Lecture notes: redesigning a small binder against a Fic family protein

Target, a bacterial Fic family protein (possibly one domain of it): MKPTEINDRKYFQEYHKRIGKNVEALWKNADLKNGKVELMYHIISSAVYSSNIEGNPLDLNSYMNFRLAKRKATKMEKEIKDLEQAYEFAKVHAFSEKNFLQAHEKLSATYLIKSKRGKYRTGKIGVFSESGLVYLAVEPELVKKEMKLFFASLKKILKEKLNTEKAFYFASLYHLKFVHIHPFADGNGRAARLLEKWFLAKFLGVNAWKISSEQFYKEHQQEYYNNINLGVNYYELNYDKCLPFLEMLPKALKKN
Starting binder, a minibinder of 63 residues: MKKITLKEFKELLKKYLPDGMKTYTDSQIERMHKMFNKSMNKEQIEELFKFLAENGIFSISRW

The predicted pose of the binder on its target:
Amino acid sequence: MKPTEINDRKYFQEYHKRIGKNVEALWKNADLKNGKVELMYHIISSAVYSSNIEGNPLDLNSYMNFRLAKRKATKMEKEIKDLEQAYEFAKVHAFSEKNFLQAHEKLSATYLIKSKRGKYRTGKIGVFSESGLVYLAVEPELVKKEMKLFFASLKKILKEKLNTEKAFYFASLYHLKFVHIHPFADGNGRAARLLEKWFLAKFLGVNAWKISSEQFYKEHQQEYYNNINLGVNYYELNYDKCLPFLEMLPKALKKN
Amino acid sequence: MKKITLKEFKELLKKYLPDGMKTYTDSQIERMHKMFNKSMNKEQIEELFKFLAENGIFSISRW
């Protein structure tokens, strides 16, 4: 079943039972603790850990030392800086398809040629593990259509008044649907993790940017990949297995 | 298991995925090389690239 055809609310009752009933309390506790730490530090941390998931080996301290050194960036440092700038852009702009494409243009500036930045792919894309091809994403001829359906559904949800629990539920569900469409030639993982926080910030405010979700995903990286992997291609995804992934975002609140 | 060099990896890309090579950046090639070298030898990578070429899969990603 395609992600754009699922009933987005089908899994909420089981989510509520497993973790959702605790999400508001977890958020209030994390929000109080995070409110004492500068937002800029959390944005830098998000950019570093999200890049680490993609294989960039620079740790947070090394990247912060680079920022103080005032020298020309290496490729690895520039990739993190580009992603940091995409997070800063998202923090001050409404979540929309147009702004999301602009954020991808920023975050991909070091590793994609200009003609592919902020644009949906025109070629087939495969997702790989160490053991080979694990997932074949939607045909490039259909990417624009599937992304229009994705954002049409997302726009309806963005107009609703979501409580904290539903904000977390839909943020992680739309993260999952996005990575299954895989609409960019590169940078899909980083864009998905940005999208997730951008969605949360719409409902929870600017302090949502302080959630350490990227660090949590990095620290549980094999689980993160396993929980996203719901089938071998776009048409045979089993979203009845999605709850382990959806539960990861609230669990990141316990990390602080 | 015999690991391939970055030079050998680029040669395989040029041979089987030349349209991809027109648009791959150095960063993308280096990450693909590192990713596949973890668990595949040269023959396995060559077979994979033949498969990708036959099916028109020119973009390679992780979750």

Fic proteins are best known for attaching AMP to other proteins, and the stretch from H182 to R190 of this target matches their conserved active-site motif. The binder was modelled beside it. Its last strand, S59 to S61, paired backbone to backbone with the target's K124, G126 and F128. W63, at the very end, sat among V127, Y135, V179, H180, Y225, I228 and N229. Helix 3 of the binder ran past the target's K75, E79 and Y111 at one end and F128 and E130 at the other, while helix 4 set L48 and L52 on F128. T23, on helix 2, reached I113 and K116.

Every structure here, and every gain or loss in binding, is a computer model's prediction and not a laboratory observation. Each round made its changes on the best design so far, the incumbent.

Round 1 made two changes near the binder's tail, F58S in the loop before the last strand and S61Q on the strand. Should F58S + S61Q be adopted, the prediction is that the target will be held far more weakly, so the incumbent stayed. S61 had packed on I125 and H182 and hydrogen-bonded to H182. Q61 kept that bond and added others to N188 and the backbone of A185, but lost its packing on H182, and W63 lost its contact with N229. Perhaps the longer side chain disturbed a closely fitted strand.

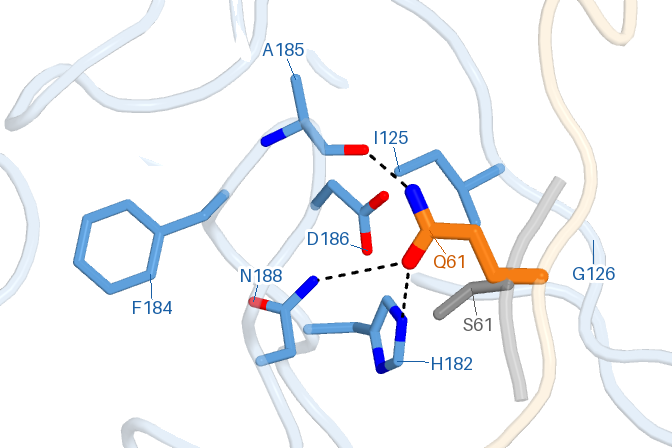
Close-up of S61Q, with the old side chain gray, the new one orange and the target's I125, G126, H182, F184, A185, D186 and N188 blue. Throughout, dashed lines are the polar contacts of just the one model drawn; the text counts only contacts that most of the models share.

Round 2 combined M35L on helix 3, S61G on the last strand and R62V just after it. What M35L + S61G + R62V does, basically, is reduce predicted binding by a large margin, and none of it was kept. L35 packed on F128, S129 and E130, where M35 had only brushed F128. G61 kept the strand pairing but lost every side-chain contact with I125 and H182, and V62 no longer packed on Y225. The likeliest reason is the contact given up at the tail, though the round cannot divide the blame.

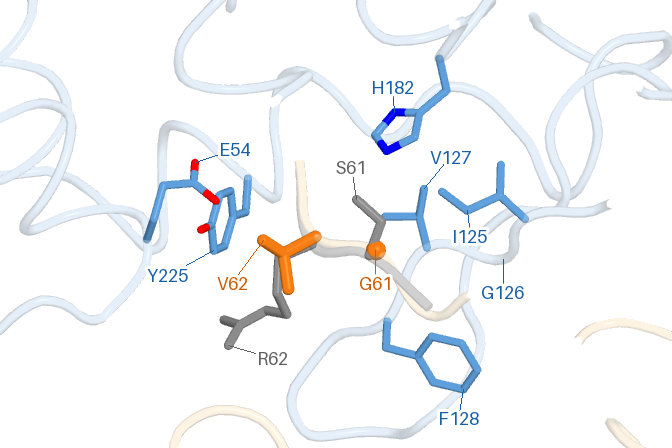
Close-up of S61G and R62V, with the target's E54, I125, G126, V127, F128, H182 and Y225.

Round 3 brought T23L on helix 2, with G56E and I57W in the loop leading to the last strand. Taken alone, the T23L + G56E + I57W variant may well bind the target far less tightly than the incumbent, which was retained. Before the changes, T23 packed on I113 and K116 and hydrogen-bonded to K116, while I57 packed on K124, I125 and L136. The model could not place the new complex reliably, so its contacts explain nothing. One guess is that tryptophan was too big for the space isoleucine had filled.

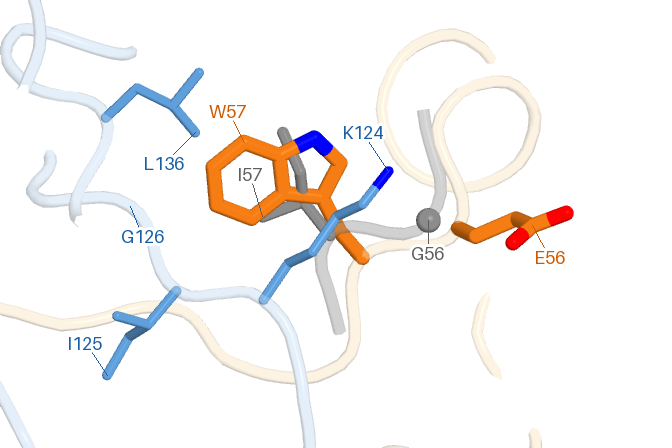
Close-up of I57W and G56E, with the target's K124, I125, G126 and L136.

Round 4 tested M35F on helix 3, L48M on helix 4 and F58Y in the loop. Should M35F + L48M + F58Y be adopted, the target will, by prediction, be held far more weakly, and the incumbent was unchanged. F35 packed on F128, S129 and E130, M48 stayed on F128, and Y58 grazed K124 much as F58 had. Elsewhere, T23 lost its packing on I113 and its hydrogen bond to K116, and F51 came off L133. The bulkier ring at 35 may have shifted the helices, but the contacts do not prove it.

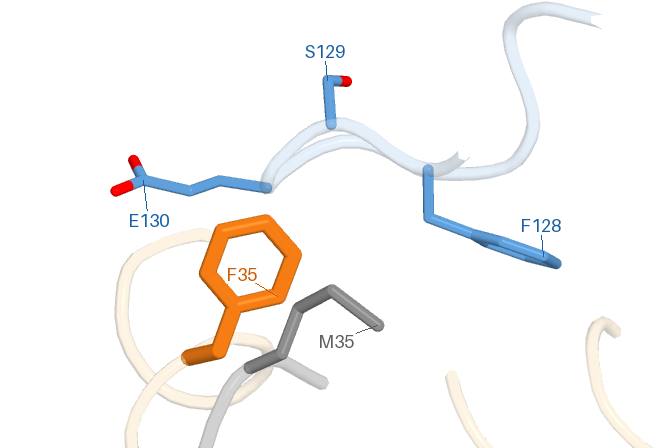
Close-up of M35F, with the target's F128, S129 and E130.

Round 5 made S39K at the end of helix 3 and F58L in the loop. What S39K + F58L does, basically, is boost predicted binding, and both changes were carried into a new incumbent. S39 had hydrogen-bonded to the backbone of E130 and packed on that residue; K39 kept only the packing. L58 touched K124 as lightly as F58 had, and M40 gained contact with S131. A positive lysine plausibly suits the acidic E130, although no salt bridge was modelled.

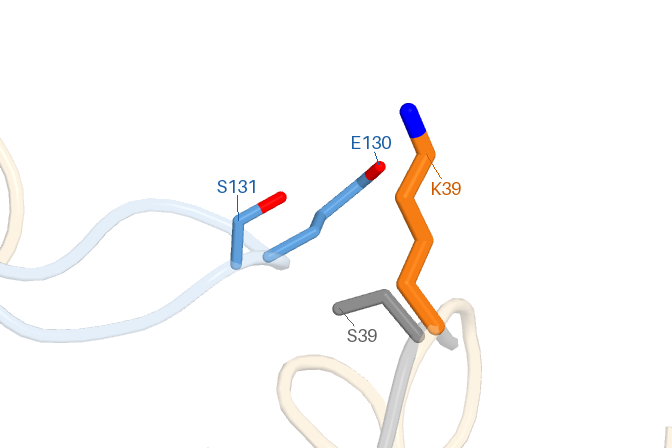
Close-up of S39K, with the target's E130 and S131.

Round 6 changed R31E on helix 3 and L52Y on helix 4. Taken alone, the R31E + L52Y variant may well bind the target far less tightly than the incumbent, so neither change was kept. R31 had sat near the like-charged R190; E31 packed on G55 instead. Y52 left F128 for L133, bonding to its backbone, and T23 lost its contacts with I113 and K116. Relieving the clash of charges with R190 evidently did not pay for the rest. A likely cost was the greasy contact between L52 and F128.

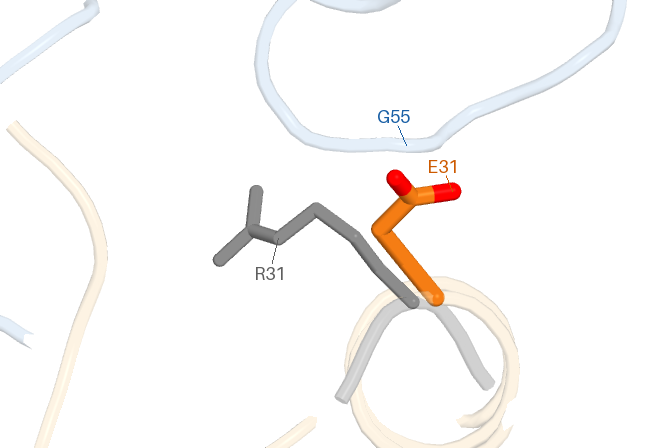
Close-up of R31E, the old binder laid onto the new pose, with the target's G55.

Round 7 tried F36L on helix 3, I57F in the loop and S61L on the last strand. Should F36L + I57F + S61L be adopted, the target is predicted to be held far more weakly, and the incumbent stood. F36 had packed on F128, I57 on K124, I125 and L136, and S61 on I125 and H182, with a hydrogen bond to H182. No trustworthy arrangement came out for the new trio. Leucine cannot make S61's hydrogen bond, which may be part of the trouble.

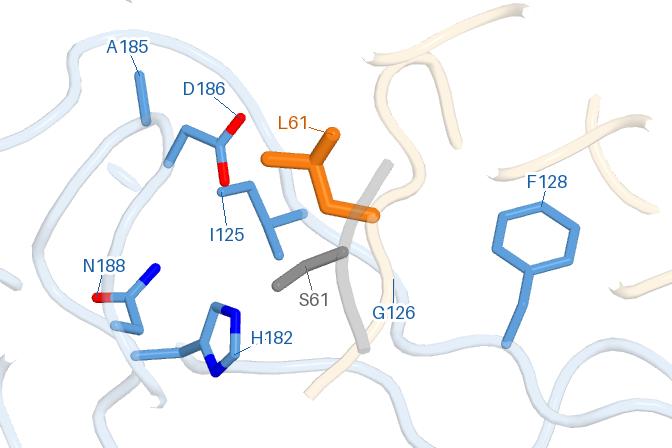
Close-up of S61L, with the target's I125, G126, F128, H182, A185, D186 and N188.

Round 8 took D26A at the start of helix 3, S59K on the last strand and W63Y at the tail. What D26A + S59K + W63Y does, basically, is reduce predicted binding by a wide margin, and the incumbent remained. D26 had formed a salt bridge with K75, S59 had paired with K124 and G126, and W63 had filled its broad patch around Y225. The new pose was too uncertain to read. Alanine has no charge to offer K75, and tyrosine is smaller than tryptophan, so either could have contributed.

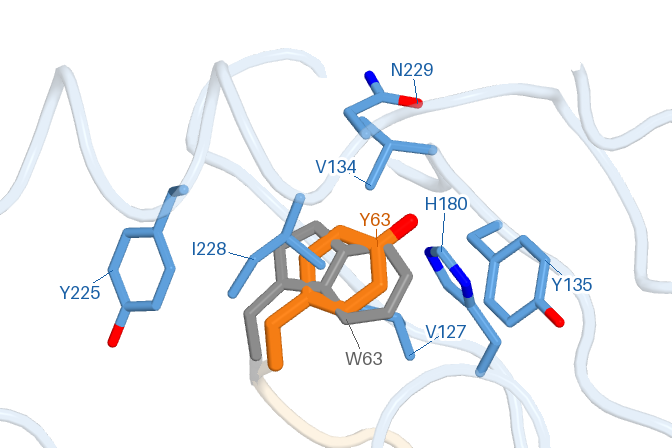
Close-up of W63Y, with the target's V127, V134, Y135, H180, Y225, I228 and N229.

Round 9 put three changes along helix 3 and just beyond it, S27I, M35L and M40Q. Taken alone, the S27I + M35L + M40Q variant may well bind the target more tightly than the incumbent, and all three were carried forward. S27 had hydrogen-bonded to E79 and packed on Y111; I27 gave up the bond and packed on K75, T110 and Y111. L35 lay on S129 and E130, and Q40 exchanged contact with S131 for a hydrogen bond to the backbone of E130. The wider greasy cover at 27 is a reasonable explanation, but not an isolated one.

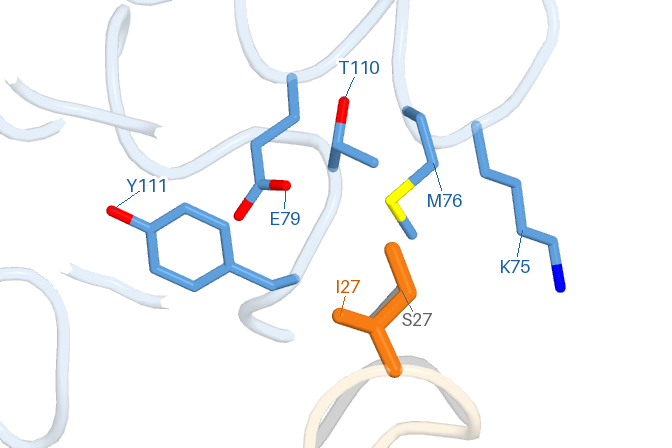
Close-up of S27I, with the target's K75, M76, E79, T110 and Y111.

Round 10 made Q40M after helix 3, with L52I and N55Q on helix 4. Should Q40M + L52I + N55Q be adopted, the target is predicted to be held more tightly, and this became the incumbent. M40 returned to S131, losing the bond to E130's backbone. I52 still packed on F128, and Q55 kept the bond from its own backbone to K124. L58 newly packed on G123. These contacts changed so little that they hardly explain the gain.

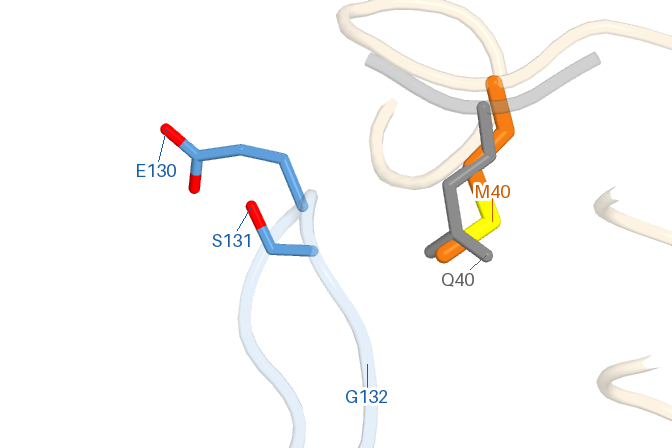
Close-up of Q40M, with the target's E130, S131 and G132.

Round 11 made L35M and K38A, both on helix 3. What L35M + K38A does, basically, is leave predicted binding about as it was, so the incumbent was kept. M35 packed on S129 and E130 as L35 had, and on F128 as well. A38 still packed on E130, without lysine's charge. The salt bridge between D26 and K75 disappeared. Perhaps K38's charge mattered little here, though a loss and a gain could also have cancelled.

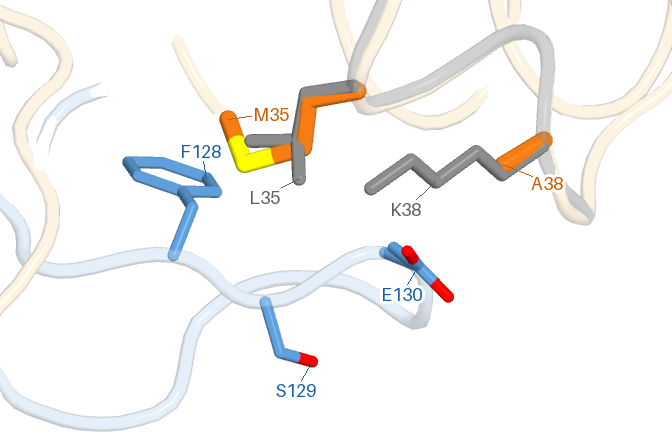
Close-up of L35M and K38A, with the target's F128, S129 and E130.

Round 12 brought L35F on helix 3, L48Y on helix 4 and R62K near the tail. Taken alone, the L35F + L48Y + R62K variant may well bind the target far less tightly than the incumbent, which stayed in place. F35 kept the contacts of L35. Y48 moved from F128 to G132, while K62 lost R62's hydrogen bond to the backbone of F128 and its packing on Y225. The D26 salt bridge went too. Losing hold around F128 is the simplest inference.

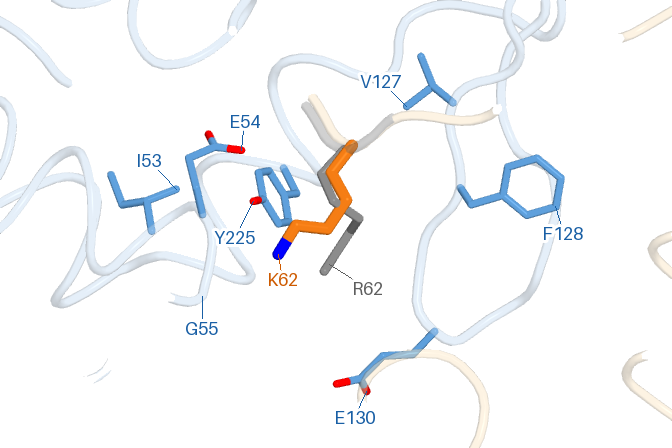
Close-up of R62K, with the target's I53, E54, G55, V127, F128, E130 and Y225.

Round 13 tested I27T and K38L on helix 3 with L48K on helix 4. Should I27T + K38L + L48K be adopted, the target is predicted to be held far more weakly, and nothing was carried forward. I27 had packed on K75, M76, T110 and Y111; T27 only skimmed K75 and E79. L38 remained on E130. K48 left F128 and came no more than close to S131 and G132. A charged lysine is a poor match for a greasy phenylalanine, which may explain part of the loss.

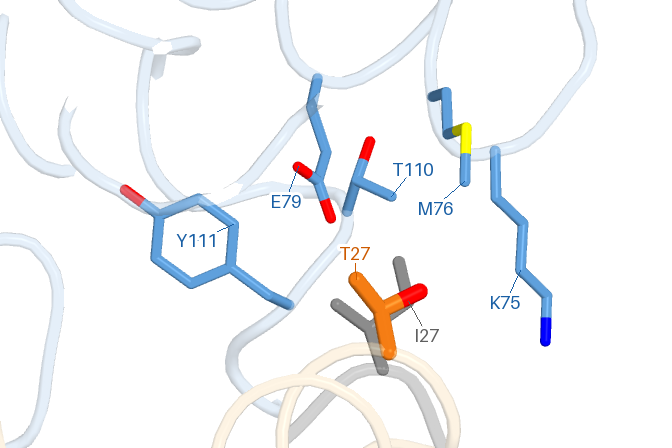
Close-up of I27T, with the target's K75, M76, E79, T110 and Y111.

Round 14 combined D26G and R31Y on helix 3 with L48F on helix 4. What D26G + R31Y + L48F does, basically, is reduce predicted binding sharply, and the incumbent held its place. G26 had no lasting contact where D26 had bridged to K75. Y31 packed on G55, giving up R31's salt bridge with E79. F48 shifted from F128 to G132 and L133. The loss of two charge pairs is a plausible cause, with the move at 48 not excluded.

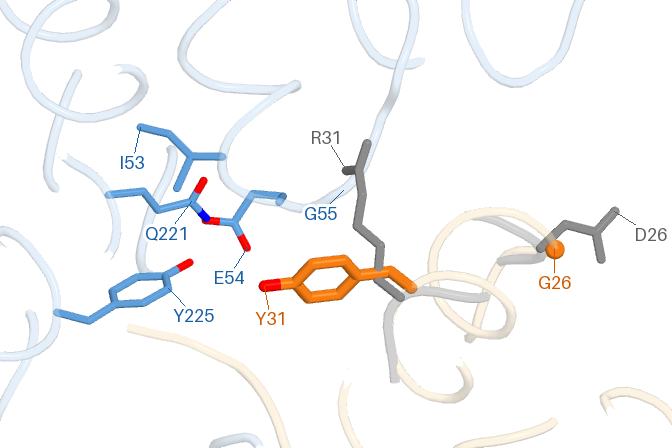
Close-up of R31Y and D26G, the old binder laid onto the new pose, with the target's I53, E54, G55, Q221 and Y225.

Round 15 made R31M and F36Y on helix 3 and L48V on helix 4. Taken alone, the R31M + F36Y + L48V variant may well bind the target far less tightly than the incumbent, so that design was retained. R31 had packed on N56 and paired with E79, while F36 and L48 both packed on F128. The model settled on no dependable pose for the new version. Methionine cannot replace arginine's charge opposite E79, which is one possible reason.

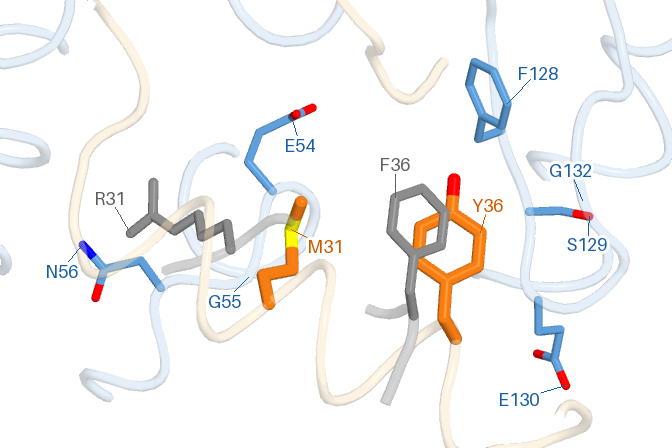
Close-up of R31M and F36Y, with the target's E54, G55, N56, F128, S129, E130 and G132.

Round 16 changed I27G, F36I and K39R, all on helix 3. Should I27G + F36I + K39R be adopted, the target is predicted to be held far more weakly, and the incumbent was left alone. I36 still packed on F128, and R39 even gained a salt bridge with E130. G27, however, held on to nothing, T25 lost its contacts with Y111 and L112, and D26 lost its bridge to K75. Glycine has no side chain to cover the patch I27 had covered, which probably hurt.

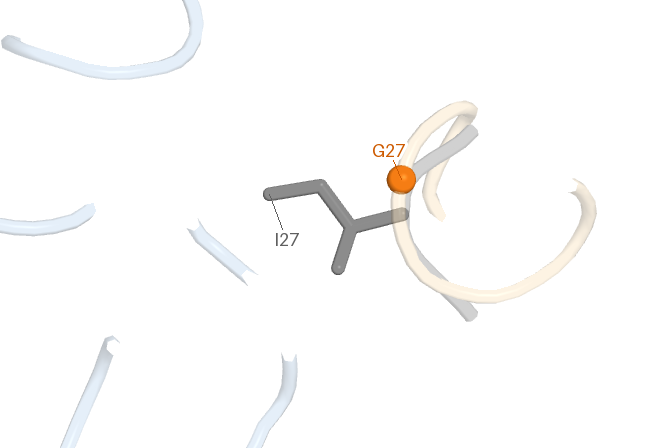
Close-up of I27G, the old binder laid onto the new pose, with no target residue near enough to be drawn.

Round 17 made T23E on helix 2, F36L on helix 3 and M40Q just after it. What T23E + F36L + M40Q does, basically, is reduce predicted binding, plainly but not drastically, and the incumbent was not replaced. E23 kept the packing on I113 and K116 and formed a salt bridge with K116. L36 merely brushed F128, where F36 had packed, and Q40 again bonded to the backbone of E130. The D26 bridge was lost. Weaker cover of F128 may have outweighed the new charge pair.

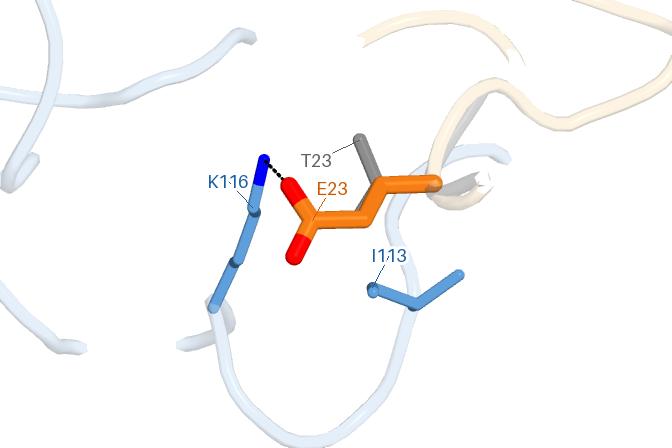
Close-up of T23E, with the target's I113 and K116.

The best design was therefore the one from round 10, predicted to bind far better than the start. It differs by S27I, M35L, S39K, L52I, N55Q and F58L; position 40 ended as the original methionine.

Final binder: MKKITLKEFKELLKKYLPDGMKTYTDIQIERMHKLFNKKMNKEQIEELFKFIAEQGILSISRW

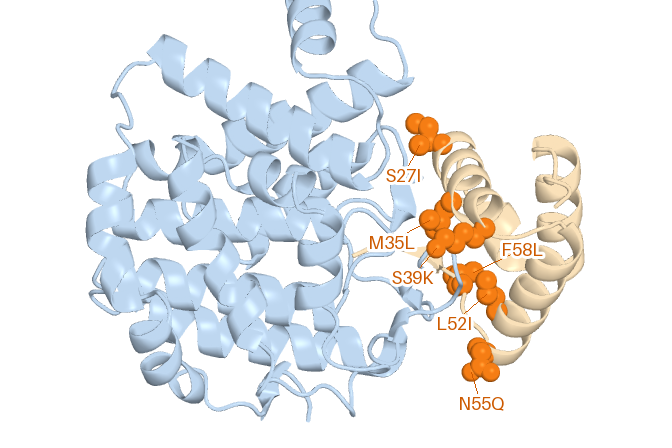
The whole final complex, target pale blue and binder pale orange, with the side chains that differ from the start shown as orange spheres.

What does this target want from a binder? Every round mixed changes, so these lessons are what the predictions favor, not proof about single residues. The clearest demand is for greasy side chains around F128. Leucine at 48 and phenylalanine at 36 were never replaced without a predicted loss, and at 52 isoleucine served where tyrosine came with one. At 27, isoleucine over K75, M76, T110 and Y111 looks better than serine, threonine or glycine.

The tail seems to want its original residues: small, polar S61 beside H182, R62 by F128 and Y225, and W63 in its wide patch. I57 also looks best left alone, since both larger aromatic rings came with large losses. Charge appears to help where it meets its opposite, as with R31 and E79. D26 facing K75 is less certain, because its bridge vanished in round 11 at no clear cost. Lysine at 39 suits E130, while 38 tolerated alanine.

Position 35 accepted leucine or methionine, but phenylalanine there twice accompanied large losses. Position 40 stays open, since glutamine appeared in both a better and a worse design. The things to avoid are polar or charged residues facing F128, bulk in the loop before the last strand, and trading the tail's fitted contacts for new ones. An added hydrogen bond or salt bridge, as rounds 1, 16 and 17 showed, did not ensure a better prediction.